Design review of a minibinder against a Bacteroidota Dabb family protein

The starting design is a helical minibinder of 87 residues that sits against a mostly helical surface of its target, a Dabb family protein from Bacteroidota. All structures and binding effects described here are computed, and none has been measured.

Target sequence: MEKLVTEVVRHIVIWKLKETDPGQKFRILEEFRSRLLALKNEIPGITGMEVKFNAEKASASNDDIVLIADFTDWKALNDYQVHPAHQNLVSWVSAVRISRSAIDYEI

Starting design: FANLSDAERLRLGAEYLAAFFEDGDQQAVRRLFALAGRGNFEENMDRIVNYYFAANPELSPERRRLVETLRAAARENGPDPDFLFDV

The predicted pose of the binder on its target:
Amino acid sequence: MEKLVTEVVRHIVIWKLKETDPGQKFRILEEFRSRLLALKNEIPGITGMEVKFNAEKASASNDDIVLIADFTDWKALNDYQVHPAHQNLVSWVSAVRISRSAIDYEI
Amino acid sequence: FANLSDAERLRLGAEYLAAFFEDGDQQAVRRLFALAGRGNFEENMDRIVNYYFAANPELSPERRRLVETLRAAARENGPDPDFLFDV
Repeated sequence: MEKLVTEVVRHIVIWKLKETDPGQKFRILEEFRSRLLALKNEIPGITGMEVKFNAEKASASNDDIVLIADFTDWKALNDYQVHPAHQNLVSWVSAVRISRSAIDYEI
Repeated sequence: FANLSDAERLRLGAEYLAAFFEDGDQQAVRRLFALAGRGNFEENMDRIVNYYFAANPELSPERRRLVETLRAAARENGPDPDFLFDV
């Protein structure tokens, strides 16, 4: 069966970090963002990517960092999940985060 | 599903790989890991991946690399696929 309609998939992931010291946390946040943004250039099928931190004015009980990434289709998202660059980052993220929440949807 | 022959398990596992990579079905990879986890996970995953490659000899080098990465990551992380979805 062939279907030509493909939908962009939006992948949103929010993490809370283990680190609580403001200076050390900021350095981890910067590295996290840098590593995430590098994936856009290394992994095909990413049509958009945004990485943001919880604002200084926002509640400290909020999570710390969000990824909002768009993929050409579900196949591109699945390829991303198993890509070597992504898997290397997963190891680093696992060491620095305490929680992860995510939603994927079509736009 | 407890009554699947070895050949049926390999075929079903290869179908889950195809659904994940070709159809974009994220739940298929969880079913794959559950299937492989019935017994020796690493041996089952290796056999399923080898069967999939044999059934799909025209896979691009890029596609083969991604399947190999999944196999390697499965070997390193074990039968719970949650590690795939962390980022």

Binder F20 and F21 in helix 1, G24 in the following loop and Q26 in helix 2 gather around target W74, N78 and V82. Along helix 4, binder R63, L66, T69, L70 and A73 follow the target from D79 to Q87. In helix 5, binder F83 and F85 rest on target Q87 and Q81, respectively. The binder's tail, D86 and V87, reaches target strand residues H11, W15 and R100 and nearby helical residues, including V90 and V93. Each variant is built on and compared with the working design, meaning the best so far.

The first variant is L66V, at a helix 4 leucine that lies against target D79, V82 and H83. Predicted affinity decreases. Valine only grazes target D79 and V82 and no longer reaches H83, so it is probably too short to span the gap. L66 stays.

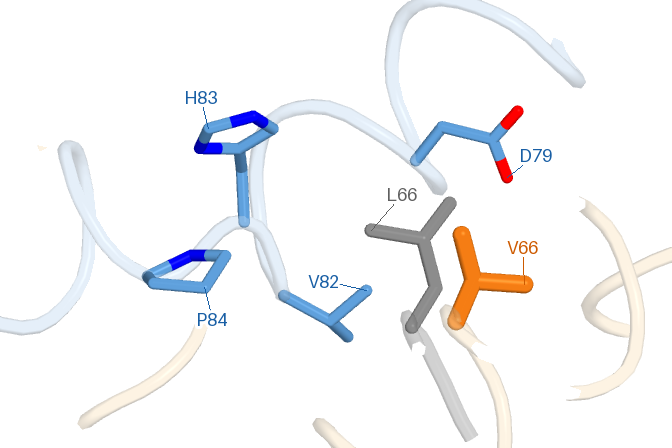
L66V beside target D79, V82, H83 and P84, with the old side chain in gray, the new one in orange and target residues in blue. Here and below, any dashes link polar atoms that lie close in one sampled model; some don't hold up in repeat predictions, and the text doesn't count them.

F20Y+L70F alters two binder residues that touch target V82, with F20 also contacting target N78. The pair is a poorer predicted binder and is set aside. Y20 keeps the phenylalanine's contacts, but F70 finds no stable partner on the target. Binder Q26 also loses its hydrogen bond to target N78, and binder L66 its packing against target D79. A ring may fit badly at position 70, although that substitution is not tested alone.

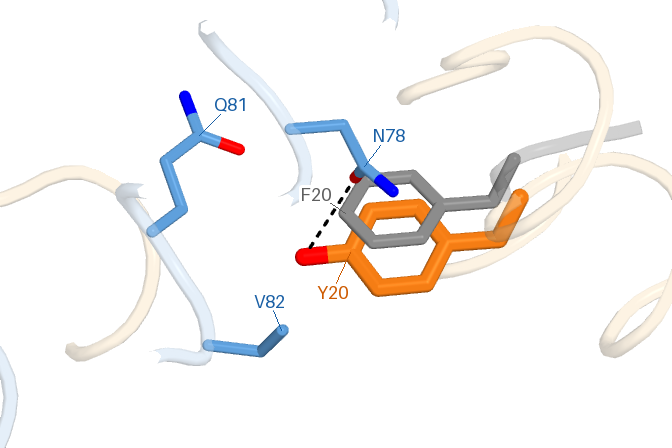
F20Y with target N78, Q81 and V82.

L84T+V87M changes a helix 5 leucine that only brushes the target, along with the terminal valine, which nestles among target W15, H86, V90 and V93. The combination is predicted to impair binding and is dropped. T84 gains a backbone hydrogen bond to target Q87, while M87 reaches target L89 but leaves W15. Binder F85 and D86 lose backbone bonds to target R100 and W15, respectively. This suggests a shifted tail, which either substitution could cause.

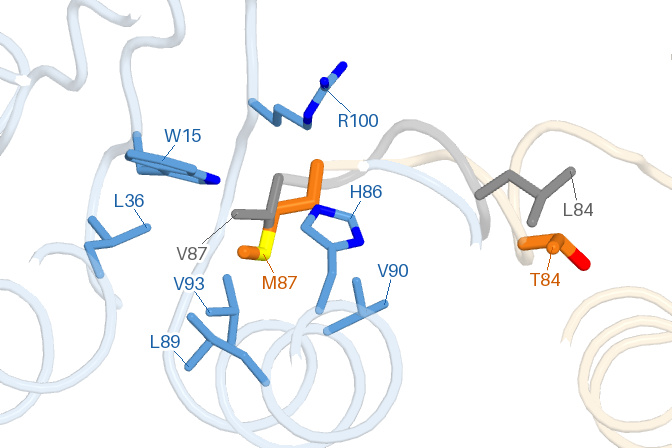
V87M and L84T, with target residues including W15, H86, L89 and R100.

F20L replaces the helix 1 ring that covers target N78 and V82. Predicted affinity falls sharply, and F20 is retained. Leucine still touches target N78 but loses the backbone hydrogen bond to it, as well as the contact with V82. The broad aromatic side chain seems to bridge these two residues in a way leucine cannot.

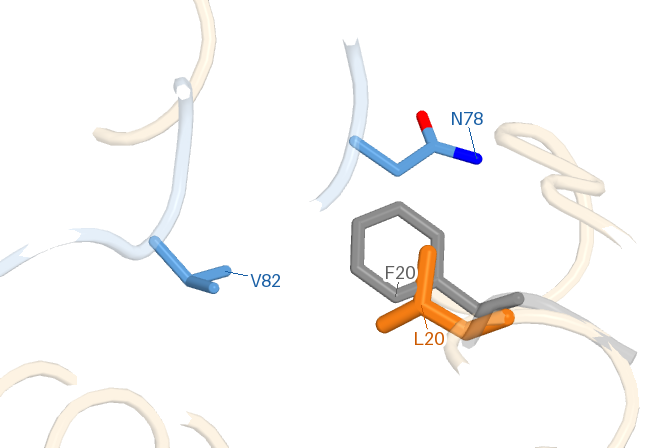
F20L against target N78 and V82.

D86E lengthens a tail residue that touches target V90, forms a salt bridge with R97 and bonds through its backbone to W15 and R100. Predicted affinity increases. Glutamate preserves all of these interactions and adds packing against target V93 and S94. Its extra methylene probably lets it lie along the target helix while still pairing with the arginine. D86E enters the working design.

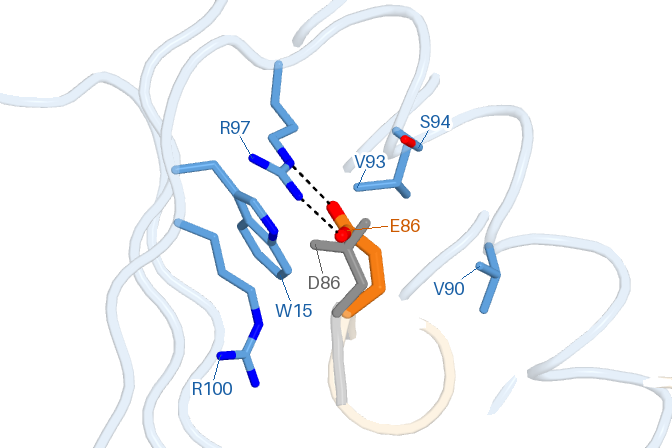
D86E among target W15, V90, V93, S94, R97 and R100.

R63N+L66N puts two asparagines into helix 4. Binder R63 pairs with target D79 while lying near the like charge of K75, and binder L66 contacts target D79, V82 and H83. Predicted affinity is lower, so neither is kept. N63 hydrogen-bonds to target K75, and N66 bonds to target D79 and still touches V82. These new bonds apparently do not repay the loss of a salt bridge and some nonpolar packing.

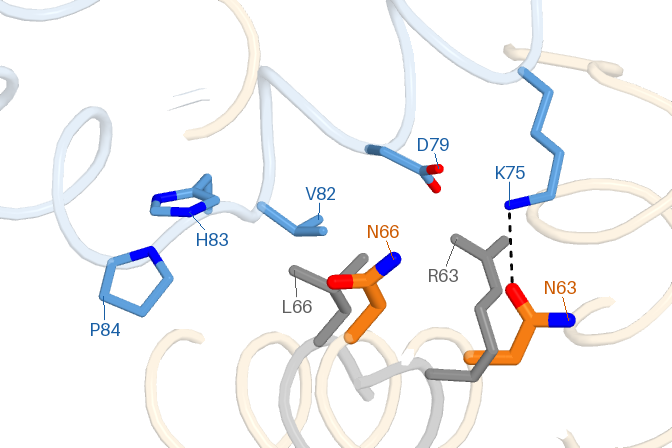
L66N and R63N facing target K75, D79, V82, H83 and P84.

F21L+E86L acts on two separate parts of the interface. In the working design, F21 rests on target V82 and has a backbone hydrogen bond to K75, while E86 lies along target V90, V93 and S94 and pairs with R97. This variant is a much poorer predicted binder and is discarded. It cannot be placed reliably on the target, so there are no new contacts to explain the loss or divide it between the substitutions.

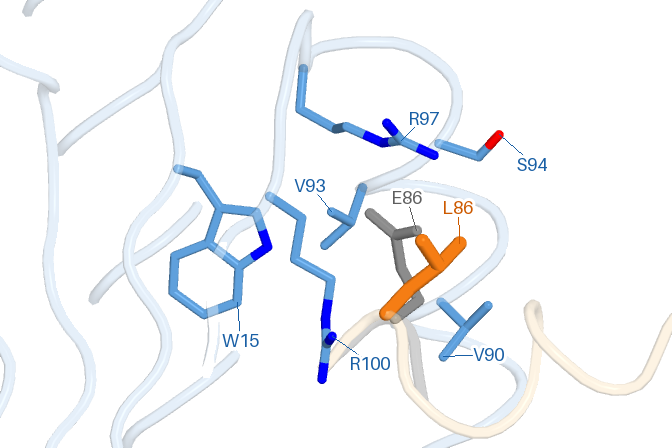
The E86L site, with target residues including V90, V93, S94 and R97.

F21R puts a charged side chain in place of the ring that touches target V82. It is predicted to impair binding severely, and again no trustworthy bound arrangement emerges. F21 stays. Its few target contacts hardly account for so large an effect, and the ring may also support the binder's own helix packing.

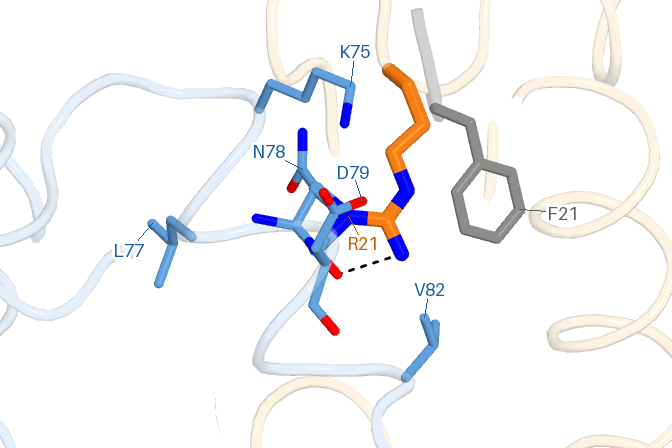
The F21R site near target K75, L77, N78, D79 and V82.

F20L is now made with E86 present, once more removing the ring from target N78 and V82. Predicted affinity decreases, and the working design is unchanged. As before, leucine keeps only its packing against target N78. Binder A73 and E86 also lose contact with target Q87 and S94, respectively, suggesting that position 20 influences how the rest of the binder sits.

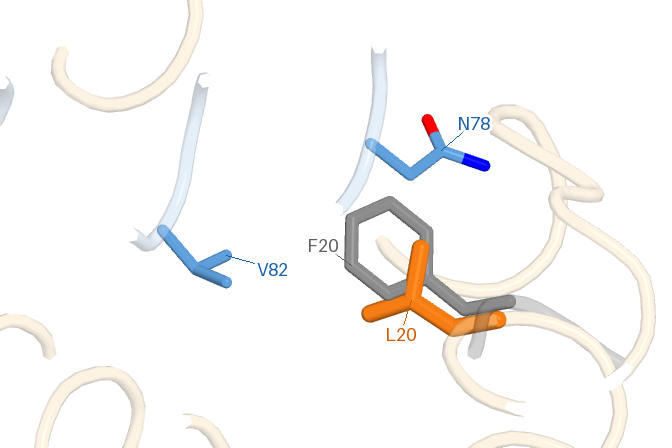
F20L with target N78 and V82 alongside.

E86F exchanges the glutamate that pairs with target R97 and lines V90, V93 and S94 for an aromatic residue. Predicted affinity is far lower, and E86 remains. Phenylalanine keeps the backbone hydrogen bonds and leans on target V90 and R100, but gives up the salt bridge and the V93 and S94 contacts. Lost charge and an awkward shape probably both contribute.

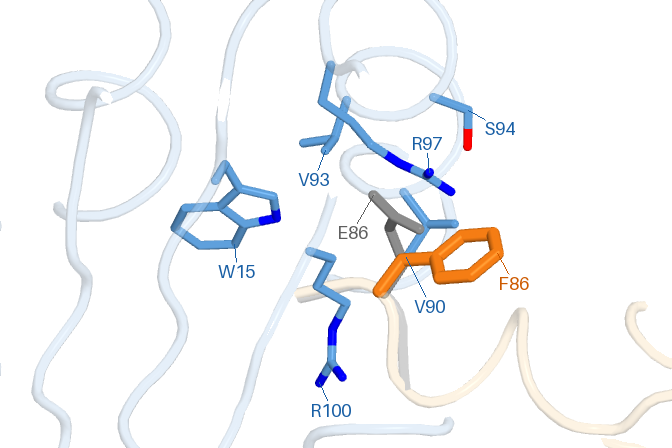
E86F among target W15, V90, V93, S94, R97 and R100.

F20T+E86V places small branched residues where the binder meets target N78 and V82 and where it pairs with target R97. The result is a poorer predicted binder, which is not carried forward. T20 holds only the backbone bond to target N78, and binder G24 and Q26 lose their bonds to that residue. V86 touches target V90 and V93 but cannot form the salt bridge. Losses at either site could explain the outcome.

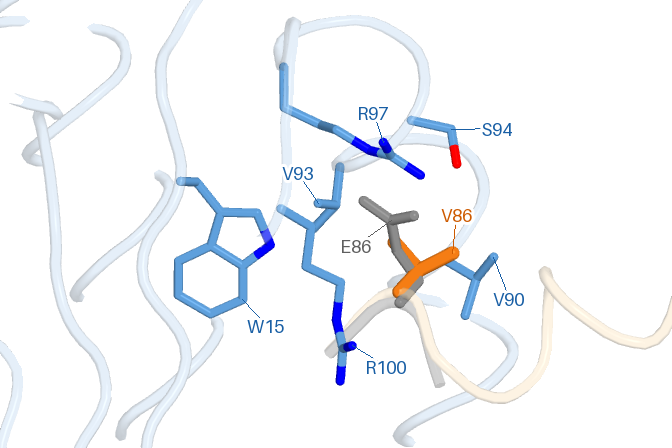
E86V with target residues including V90, V93, S94 and R97.

R65Q+V87M changes a helix 4 arginine that skims target P84 and the terminal valine, which now contacts target W15, H86 and V93. The pair is predicted to improve binding, and both join the working design. Q65 has no lasting target contact. M87 keeps the valine's packing partners, adds target L36, L89 and V90, and gains a backbone bond to Y80. Fuller occupation of this largely nonpolar pocket is a plausible reason, but neither substitution is isolated. Context appears to matter, since methionine misses target W15 in the earlier pairing with L84T.

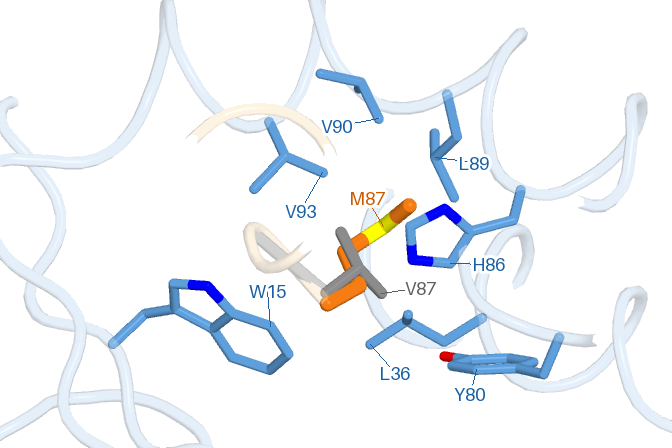
V87M surrounded by target W15, L36, Y80, H86, L89, V90 and V93.

E76R reverses the charge of a helix 4 residue that makes no consistent contact with the target. Predicted affinity is essentially unchanged. Arginine finds no partner either, so the position probably lies too far from the interface to matter much. The working design keeps E76.

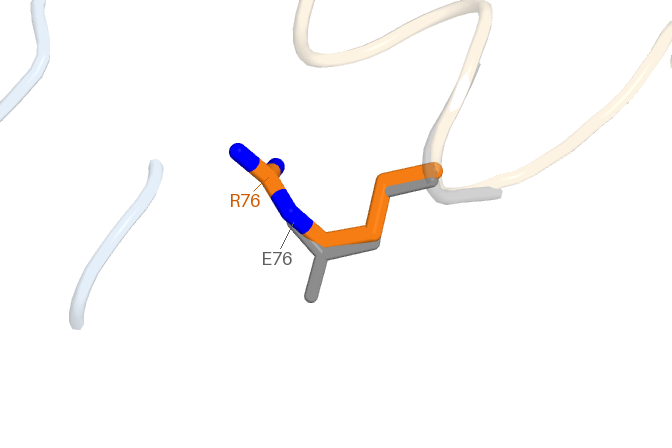
E76R, with no target residue near enough to be drawn.

T69S removes a methyl group from the helix 4 residue resting on target P84. Predicted affinity is higher. Serine retains that contact and adds a hydrogen bond to the backbone of target V82. Without the methyl, the hydroxyl is presumably freer to turn toward the target's main chain. T69S is carried forward.

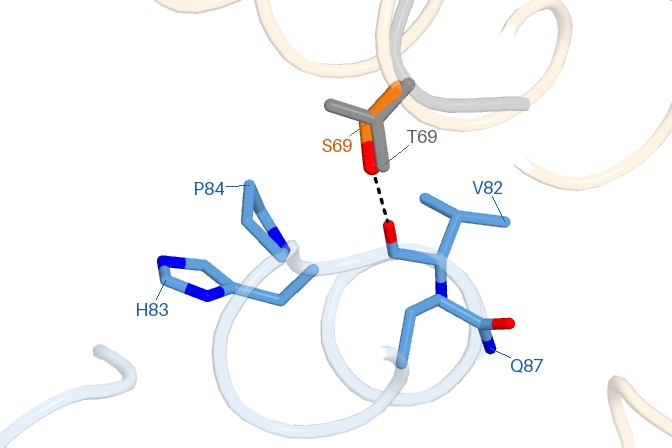
T69S beside target V82, H83, P84 and Q87.

F20Y, this time alone, adds a hydroxyl to the ring over target N78 and V82. Predicted binding stays about the same, so F20 is kept. Tyrosine preserves the existing contacts and adds hydrogen bonds to target Q81 and the backbone of N78. These may only offset the cost of taking the hydroxyl out of water. The tolerance also points toward L70F as the likelier problem in the earlier pair, although the background differs.

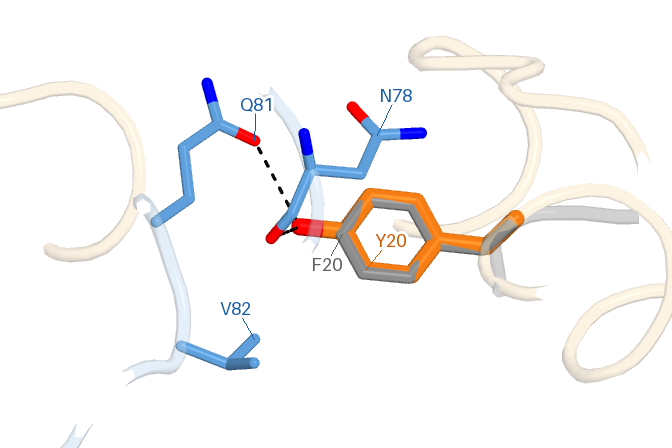
F20Y next to target N78, Q81 and V82.

N77D+L84T alters two peripheral binder residues: N77 lightly touches target Q87, and L84 brushes target Q81, V82, H86 and Q87. Predicted affinity decreases, and both are dropped. Neither new residue holds a target contact. Despite some gains elsewhere, binder F83 comes away from target Q87 and binder E86 from target S94. Both variants containing L84T fare worse, so the leucine may help position helix 5, but it is never changed alone.

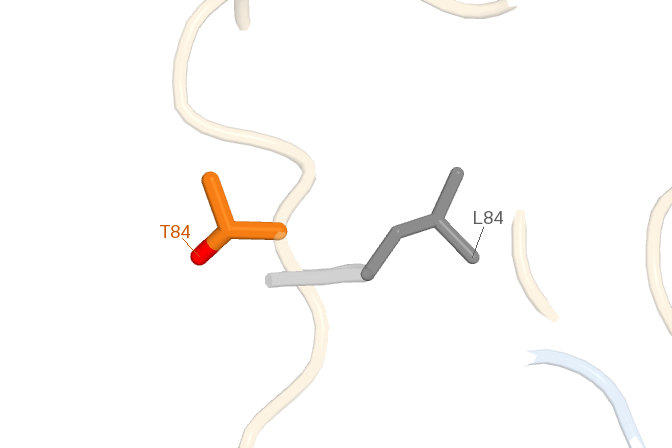
L84T, with the old binder laid onto the new pose and no target residue close enough to be drawn.

F20Y+S69T changes the ring on target N78 and V82 together with the serine that touches target P84 and bonds to the V82 backbone. The variant is predicted to impair binding and is not adopted. Y20 makes the same extra bonds as before, while T69 keeps only the contact with target P84. Since F20Y alone is neutral in this background, the lost serine hydrogen bond is the likely cause.

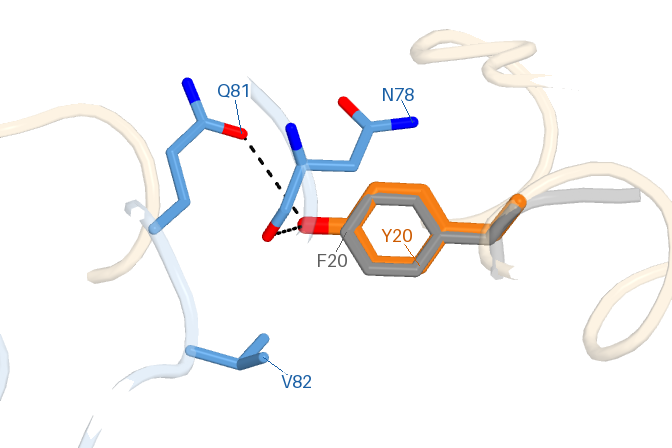
F20Y shown with target N78, Q81 and V82.

M87N puts a shorter, polar residue at the binder's terminus, where methionine contacts target W15, H86, L89, V90 and V93. Predicted affinity drops steeply, and M87 stays. Asparagine still touches target W15 and H86 but loses the three aliphatic partners, and neighboring binder E86 slips off target V93 and S94. An amide appears poorly suited to this hydrophobic pocket.

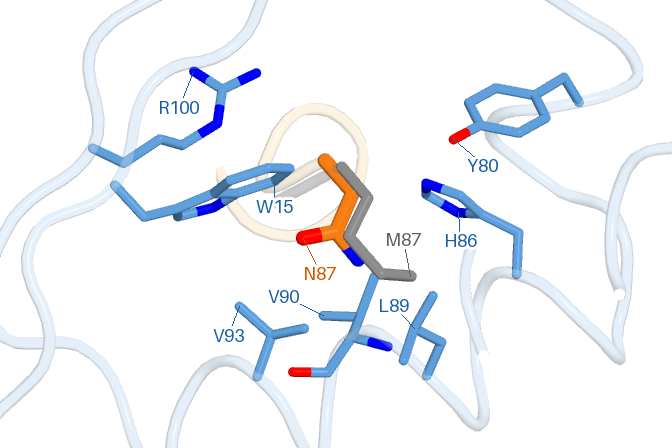
M87N among target W15, Y80, H86, L89, V90, V93 and R100.

The best design overall carries R65Q+T69S+D86E+V87M. It is a far better predicted binder than the starting design, and its interface is modelled with confidence.

Final design: FANLSDAERLRLGAEYLAAFFEDGDQQAVRRLFALAGRGNFEENMDRIVNYYFAANPELSPERRQLVESLRAAARENGPDPDFLFEM

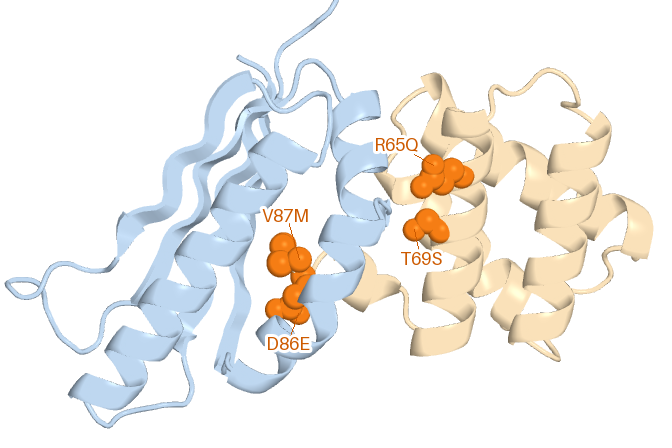
The final complex, with the target in pale blue, the binder in pale orange and side chains that differ from the start as orange spheres.

The predictions favor a binder that holds two areas of this target. Around target N78 and V82, they favor an aromatic ring at binder position 20, either phenylalanine or tyrosine, and phenylalanine at 21. In helix 4, they favor leucine at 66 for its reach and serine at 69 for its bond to the target backbone. Keeping binder R63 opposite target D79, along with binder L70 and L84, is also supported, though only by paired substitutions.

At the tail, the predictions favor glutamate at binder position 86, which combines packing with a salt bridge to target R97. Position 87 suits a nonpolar side chain in the pocket lined by target W15, L89, V90 and V93, with methionine doing best in the company of R65Q. They disfavor leucine at binder position 20, arginine at 21, valine at 66, phenylalanine at 86 and asparagine at 87, and they give no support for trading nonpolar packing for additional hydrogen bonds.